# Side-chain edits in a nanobody designed against a bacterial flavin reductase-like protein

Target, a bacterial flavin reductase-like domain-containing protein: MFKKVNIKEVNFNPFTEINDRWMLITPTVEKVNPMTASWGGFGILWHKNVVYTFIRPTRYTFELMEKTEYFTLSFFDEEYRDVLNYCGTKSGHDIDKVKETGLSVVKDDNFIYFEEAEAVYCCKKLCFADLNPSNFLEDEIETFYPKKDYHRMYIGEIVHLIKKIV

Starting nanobody (VHH): QVQLVESGGRLVQTGGSLRLSCAASGDTDSILIMGWFRQAPGKEREFVAAIDRIFGEIYYADSVAGRFTISRDNAKNTVALQMNSLKPEDTAIYYCAALTYNLERGLKNYWGQGTQVTVSS

The site combines helical target residues (Gly88, Thr89, Glu140, Ile141, Thr143, Phe144) with loop residues, including Trp22, Ser38, Arg56, Arg59, Glu138, Pro146 and Lys147. The nanobody's CDR1 and CDR3 meet the helix bearing Phe144, while CDR2 reaches Trp22 and Arg59. Framework Phe47 rests against target Pro146, and framework Tyr60 and Asp62 hold target Lys147 through a backbone hydrogen bond and a salt bridge, respectively.

All structures and outcomes here are computed, and none has been tested by experiment. Each round edits the template, meaning the best design up to that point. Numbering is sequential along each chain rather than by an antibody scheme, and residues belong to the nanobody unless assigned to the target.

## Round 1: Asn109His

Asn109, in CDR3, hydrogen-bonds to target Thr143. Our model suggests that replacing it with histidine severely hinders recognition of the target. The variant has no reliable placement. Histidine can also form hydrogen bonds, but its larger ring may not fit where the amide does. The starting design remains the template.

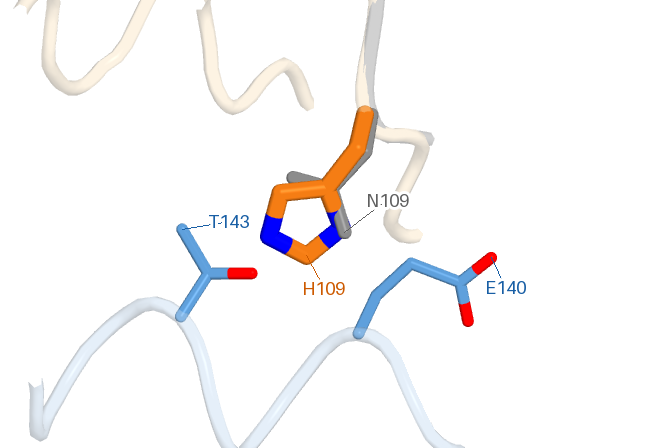
Asn109His laid onto the earlier pose near target Glu140 and Thr143, with the old side chain gray, the new one orange and target residues blue. Here and below, any dashes link polar atoms that lie close in one sampled model; the text counts only contacts that most of the models share.

## Round 2: Lys108Arg and Asn109Asp

In CDR3, Lys108 grazes target Glu140, and Asn109 bonds to target Thr143. The double variant's predicted binding falls far below the template's, and its position is unresolved. Aspartate loses the amide's hydrogen-bond donor and brings negative charge near target Glu140, a plausible penalty, although the arginine may also contribute. Neither edit is kept.

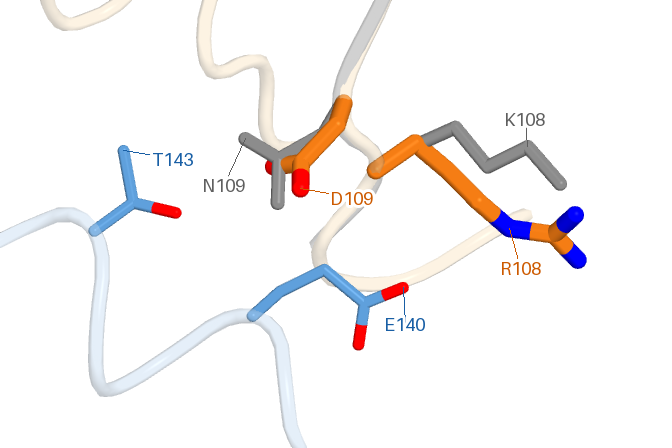
Lys108Arg and Asn109Asp laid onto the earlier pose beside target Glu140 and Thr143.

## Round 3: Glu57Ser

Glu57, in CDR2, forms a salt bridge with target Arg59. Under Glu57Ser, predicted binding is essentially unaffected. Serine gives up the bridge and only brushes target Gly88. The charge pair therefore seems to contribute little, as is common for salt bridges that compete with water. The template keeps Glu57.

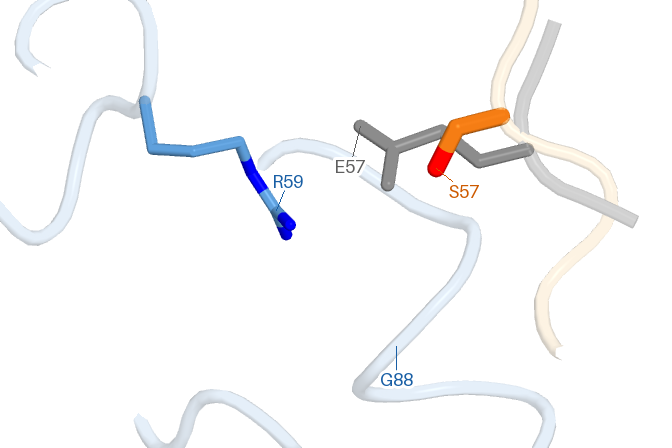
Glu57Ser with target Arg59 and Gly88.

## Round 4: Asn109Leu

Leucine replaces the CDR3 asparagine that bonds to target Thr143. The model suggests that this greatly impairs recognition, and it settles on no dependable complex. Leucine resembles asparagine in shape but cannot form side-chain hydrogen bonds, so polarity probably matters here. The edit is dropped.

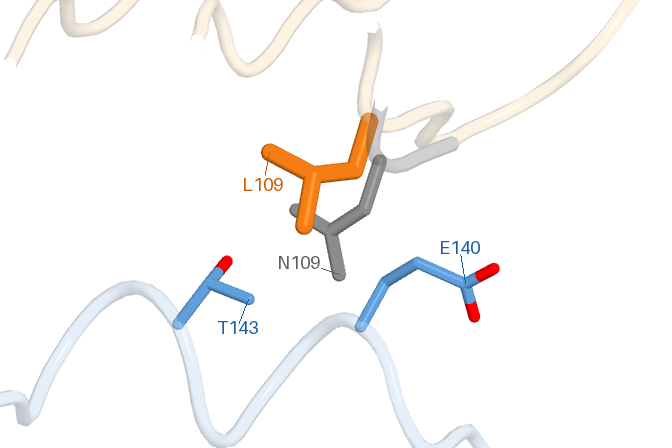
Asn109Leu with target Glu140 and Thr143.

## Round 5: Glu57Tyr

Tyrosine replaces the CDR2 glutamate paired with target Arg59. This variant's predicted binding outperforms the template's. Tyr57 hydrogen-bonds to target Arg59 and the backbone of target Gly88, and lies against both residues and target Thr89. Nearby, Tyr59 gains a hydrogen bond to target Arg56.

The ring probably supplies a contact surface that glutamate and serine lack, while the hydroxyl preserves polar bonding. Glu57Tyr enters the template.

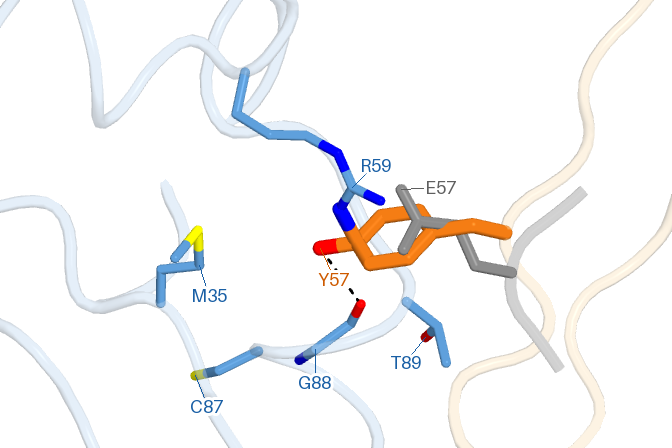
Glu57Tyr among target Met35, Arg59, Cys87, Gly88 and Thr89.

## Round 6: Ile54Val and Leu99Ile

Ile54 of CDR2 contacts target Trp22, and Leu99 of CDR3 contacts target Thr143 and Phe144. With both edits, predicted binding is much worse and no credible pose emerges. Valine shortens one hydrophobic side chain, while isoleucine moves the other's branch toward the backbone. Either could spoil a close fit, and both are discarded.

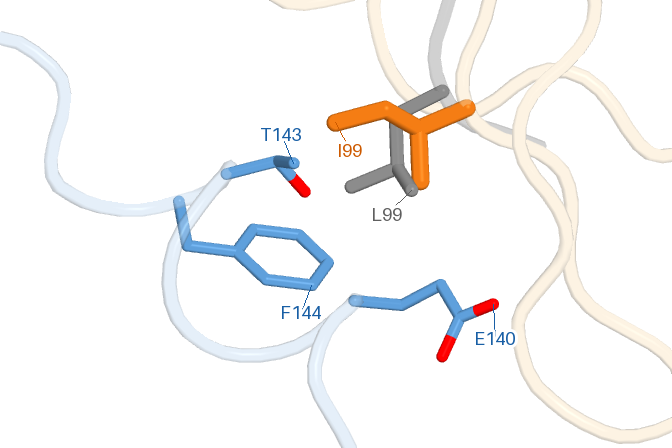
Leu99Ile with target Glu140, Thr143 and Phe144.

## Round 7: Tyr57Glu and Leu107Ile

Tyr57 engages target Arg59, Gly88 and Thr89, while Leu107 of CDR3 lies against target Glu138, Glu140, Ile141 and Phe144. Our model suggests that the paired edits strongly hinder recognition, leaving the binding mode uncertain.

Restoring glutamate undoes the tyrosine gain, but the starting design docks with that same glutamate. Leu107Ile is the only difference between the two, so its altered branching probably fits the target helix poorly. The template stands.

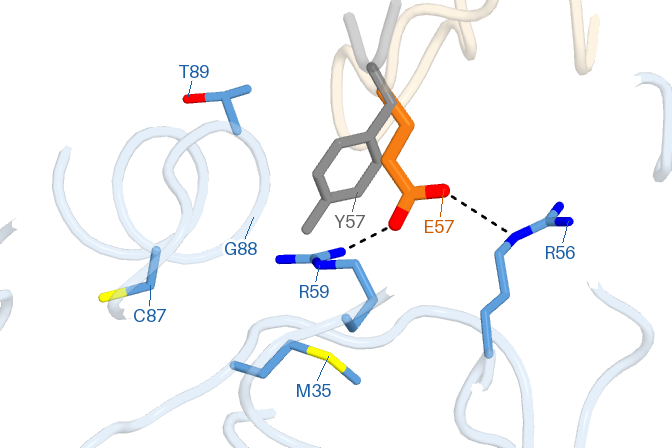
Tyr57Glu among target Met35, Arg56, Arg59, Cys87, Gly88 and Thr89.

## Round 8: Leu32Met

Leu32, in CDR1, leans on target Phe144. The methionine variant's predicted binding substantially underperforms the template's. Met32 holds no consistent contact with the target. Although hydrophobic, its flexible, unbranched chain may settle against the aromatic ring less readily. Leucine stays.

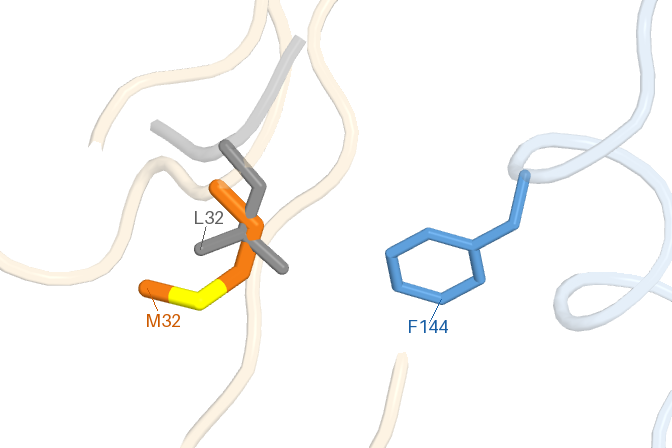
Leu32Met with target Phe144.

## Round 9: Ile33Val

Ile33, also in CDR1, contacts target Phe144. Under Ile33Val, binding is expected to be far worse, and the nanobody cannot be placed with confidence. Valine is only one carbon smaller, which suggests that isoleucine's full reach is needed against the target or to support the loop. The edit is not retained.

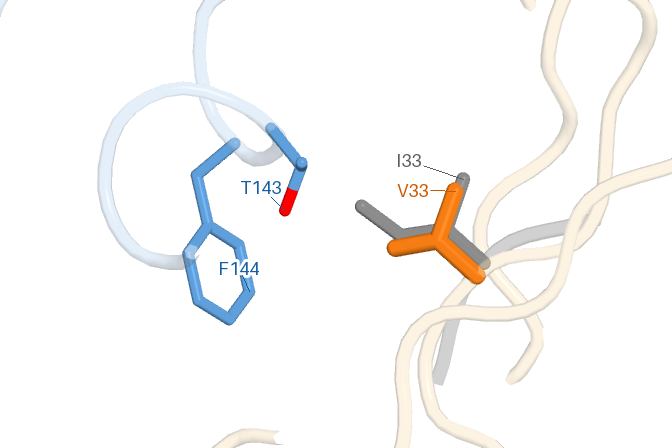
Ile33Val with target Thr143 and Phe144.

## Round 10: Ile33Trp and Phe55His

Ile33 meets target Phe144, and Phe55 of CDR2 spreads across target Trp22, Thr36, Ala37, Ser38 and Gly88. The model suggests that these edits together sharply reduce recognition, and it yields no trustworthy arrangement. Tryptophan may crowd the space beside target Phe144, but its effect cannot be separated from that of the smaller, more polar histidine. Neither is carried forward.

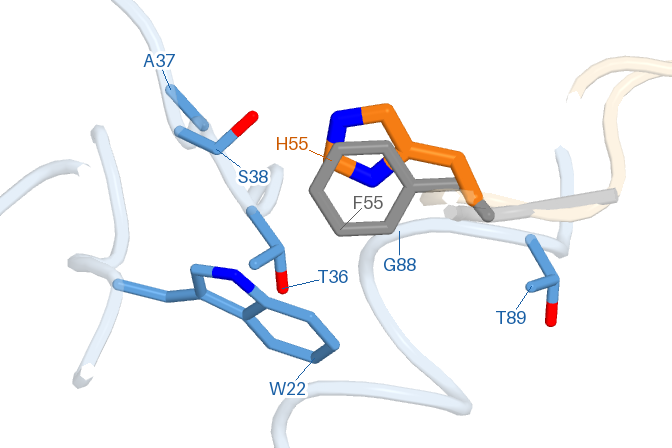
Phe55His laid onto the earlier pose among target Trp22, Thr36, Ala37, Ser38, Gly88 and Thr89.

## Round 11: Leu32Phe and Gly56Ala

Leu32 touches target Phe144, while Gly56 of CDR2 makes marginal contact with target Thr89. The variant's predicted binding trails the template's by a wide margin, with no well-defined pose. Both edits add bulk, and alanine also restricts the backbone angles available to glycine. Either crowding or loop strain could be responsible. The template is unchanged.

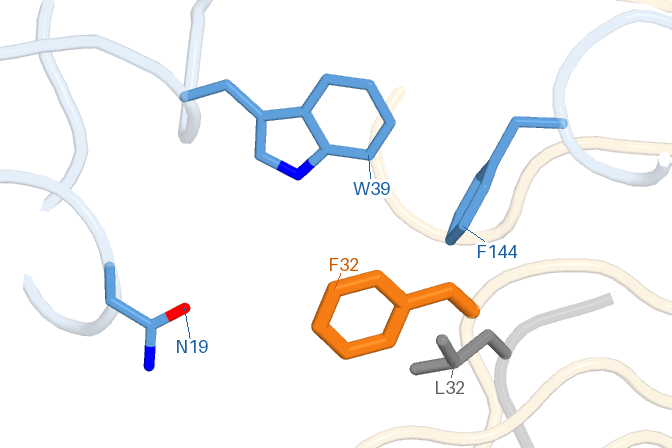
Leu32Phe with target Asn19, Trp39 and Phe144.

## Round 12: Tyr57Val and Tyr59Phe

Tyr57 bonds to target Arg59 and Gly88. Tyr59, also in CDR2, bonds to target Arg56 and rests against target Pro146 and Lys147. Under these edits, predicted binding is much poorer and the docking is indeterminate. Both hydroxyls disappear, along with the ring at position 57, so lost polar bonds and lost surface are each plausible causes. Both tyrosines remain.

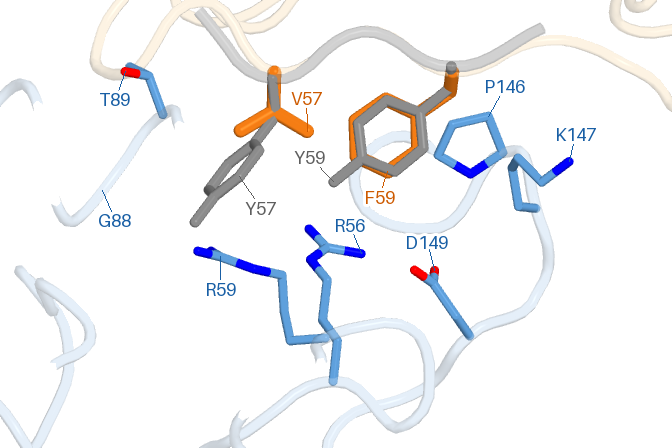
Tyr57Val and Tyr59Phe among target Arg56, Arg59, Gly88, Thr89, Pro146, Lys147 and Asp149.

## Round 13: Leu32Asp

Aspartate replaces the CDR1 leucine adjoining target Phe144. Our model suggests that this severely weakens recognition, and no convincing complex forms. A carboxylate is costly to strip of water beside a nonpolar ring. Together with the methionine result, this suggests that the present template depends on leucine's shape as well as its hydrophobicity. The edit is set aside.

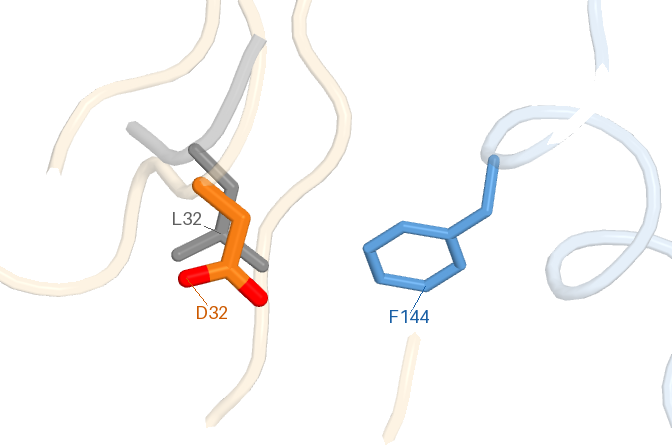
Leu32Asp with target Phe144.

## Round 14: Phe55Asn and Tyr59Gln

Phe55 covers target Trp22, Thr36, Ala37, Ser38 and Gly88, while Tyr59 engages target Arg56, Pro146 and Lys147. The double variant's predicted binding surpasses the template's. Asn55 hydrogen-bonds to target Ser38, and Gln59 retains contact with target Pro146.

The rest of the interface also shifts. Phe47 gains contact with target Lys147, and Tyr57 now lies against target Arg56 and Arg59 without its earlier hydrogen bonds. Leu32 and Leu107 lose contact with target Phe144, as does Ile54 with target Trp22. Replacing the rings with smaller amides may let the nanobody seat differently, although neither edit can be credited alone. Both join Tyr57 in the template.

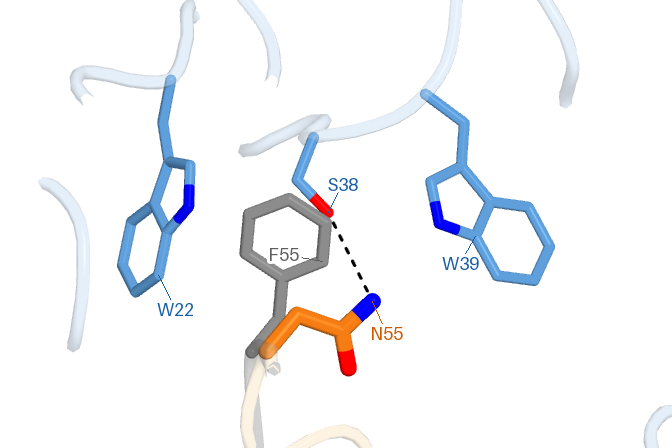
Phe55Asn near target Trp22, Ser38 and Trp39, with the old binder laid onto the new pose.

## Round 15: Tyr57Val

In the updated template, Tyr57 lies against target Arg56 and Arg59. Under Tyr57Val alone, predicted binding is far worse. Val57 makes no lasting contact, and Ile33 loses its contact with target Thr143. Aromatic rings pair well with arginine side chains, and valine probably lacks the reach and flat face to do the same. Tyr57 is retained.

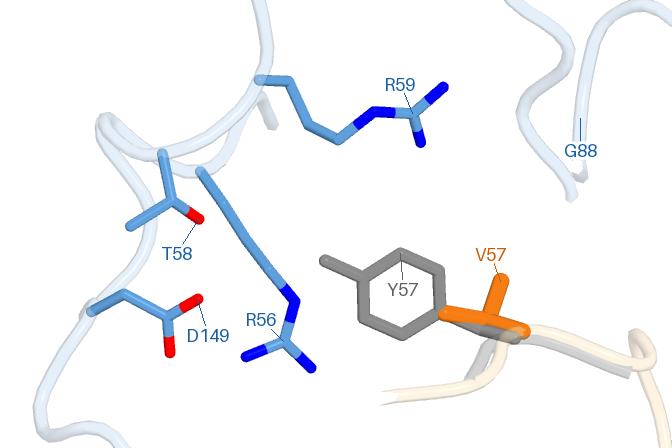
Tyr57Val among target Arg56, Thr58, Arg59, Gly88 and Asp149.

## Round 16: Asn55Arg

Asn55 hydrogen-bonds to target Ser38. The model suggests that arginine here greatly hinders recognition, and the variant's orientation is unresolved. A long, charged side chain may be hard to accommodate near target Trp22 and Trp39, where a compact amide suffices to reach the serine. The template keeps Asn55.

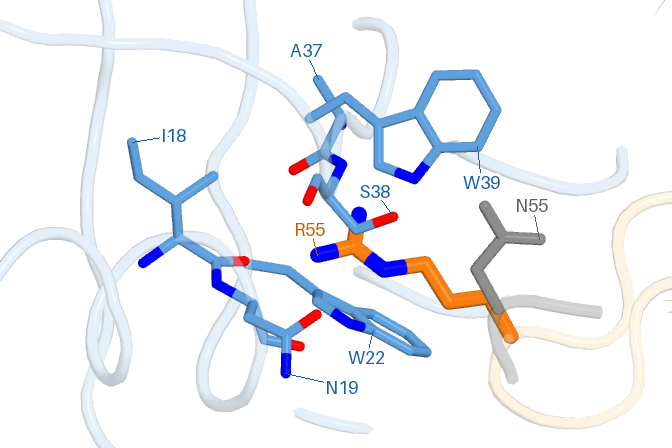
Asn55Arg laid onto the earlier pose among target Ile18, Asn19, Trp22, Ala37, Ser38 and Trp39.

## Round 17: Lys108Ala

Lys108, in CDR3, has only glancing contact with target Glu140. The alanine variant's predicted binding falls well short of the template's, and no reliable pose is found. So slight a contact does not explain so large a loss. The lysine may offset nearby negative charge on the target or help shape CDR3. It stays in place.

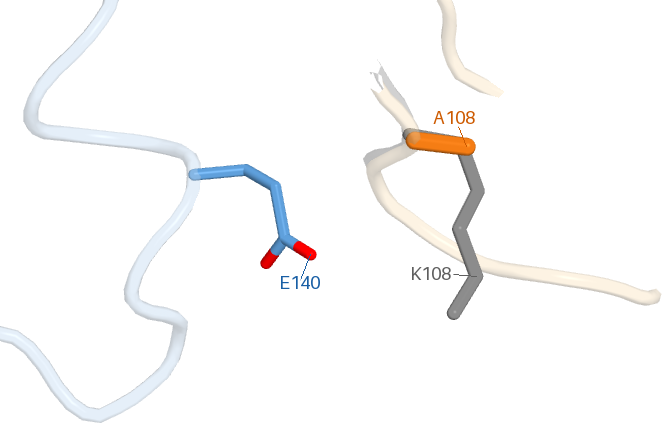
Lys108Ala laid onto the earlier pose beside target Glu140.

## Round 18: Asn109Ser

Asn109 still hydrogen-bonds to target Thr143. Under Asn109Ser, predicted binding is worse, though the drop is smaller than with histidine or leucine on the starting design. Ser109 bonds to target Glu140 instead. Leu107 regains contact with target Phe144, while Ile33 loses target Thr143. A small, neutral polar residue seems able to preserve docking, but serine may be too short to reproduce asparagine's bond. The edit is not adopted.

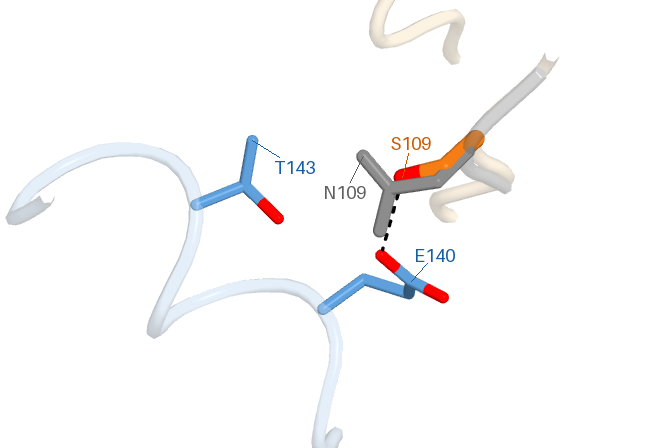
Asn109Ser with target Glu140 and Thr143.

## The best design

The best design comes from round 14 and carries Phe55Asn, Glu57Tyr and Tyr59Gln, all in CDR2. Its predicted binding is far better than the starting nanobody's, although the modelled interface is only moderately confident.

Final nanobody: QVQLVESGGRLVQTGGSLRLSCAASGDTDSILIMGWFRQAPGKEREFVAAIDRINGYIQYADSVAGRFTISRDNAKNTVALQMNSLKPEDTAIYYCAALTYNLERGLKNYWGQGTQVTVSS

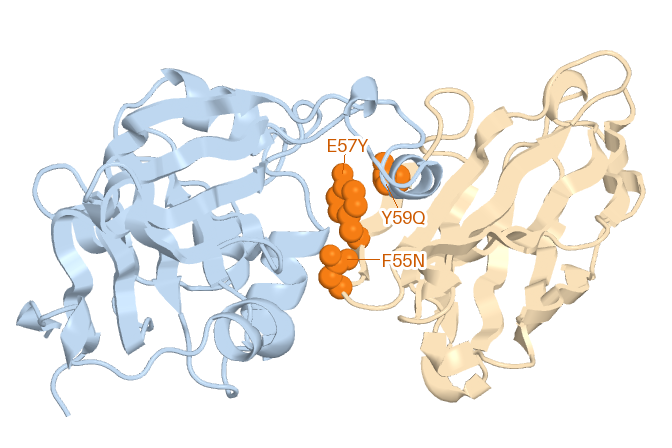
The final complex, with the target pale blue, the nanobody pale orange and the side chains that differ from the start shown as orange spheres.

## What this target wants from a binder

The predictions favor closely fitted aliphatic side chains along the target helix. Ile33 and Leu99 cover target Thr143 and Phe144, while Leu107 meets target Glu138, Glu140 and Ile141. They also favor the neutral amide of Asn109 for bonding to target Thr143, with Lys108 kept beside it.

In CDR2, the predictions favor tyrosine at position 57, against target Arg56 and Arg59, over the original salt bridge. They favor Asn55 and Gln59 as a pair, facing target Ser38 and Pro146. Framework Phe47, Tyr60 and Asp62 add aromatic, backbone and charge contacts around target Pro146 and Lys147, though none was varied.

The predictions disfavor valine at position 33 or 57, arginine at 55, alanine at 108, and histidine, leucine or serine at 109. Methionine and aspartate at 32 are also disfavored, at least before the CDR2 amides are introduced. Near target Phe144, even conservative substitutions can greatly reduce predicted binding, so side-chain shape appears to matter alongside hydrophobicity.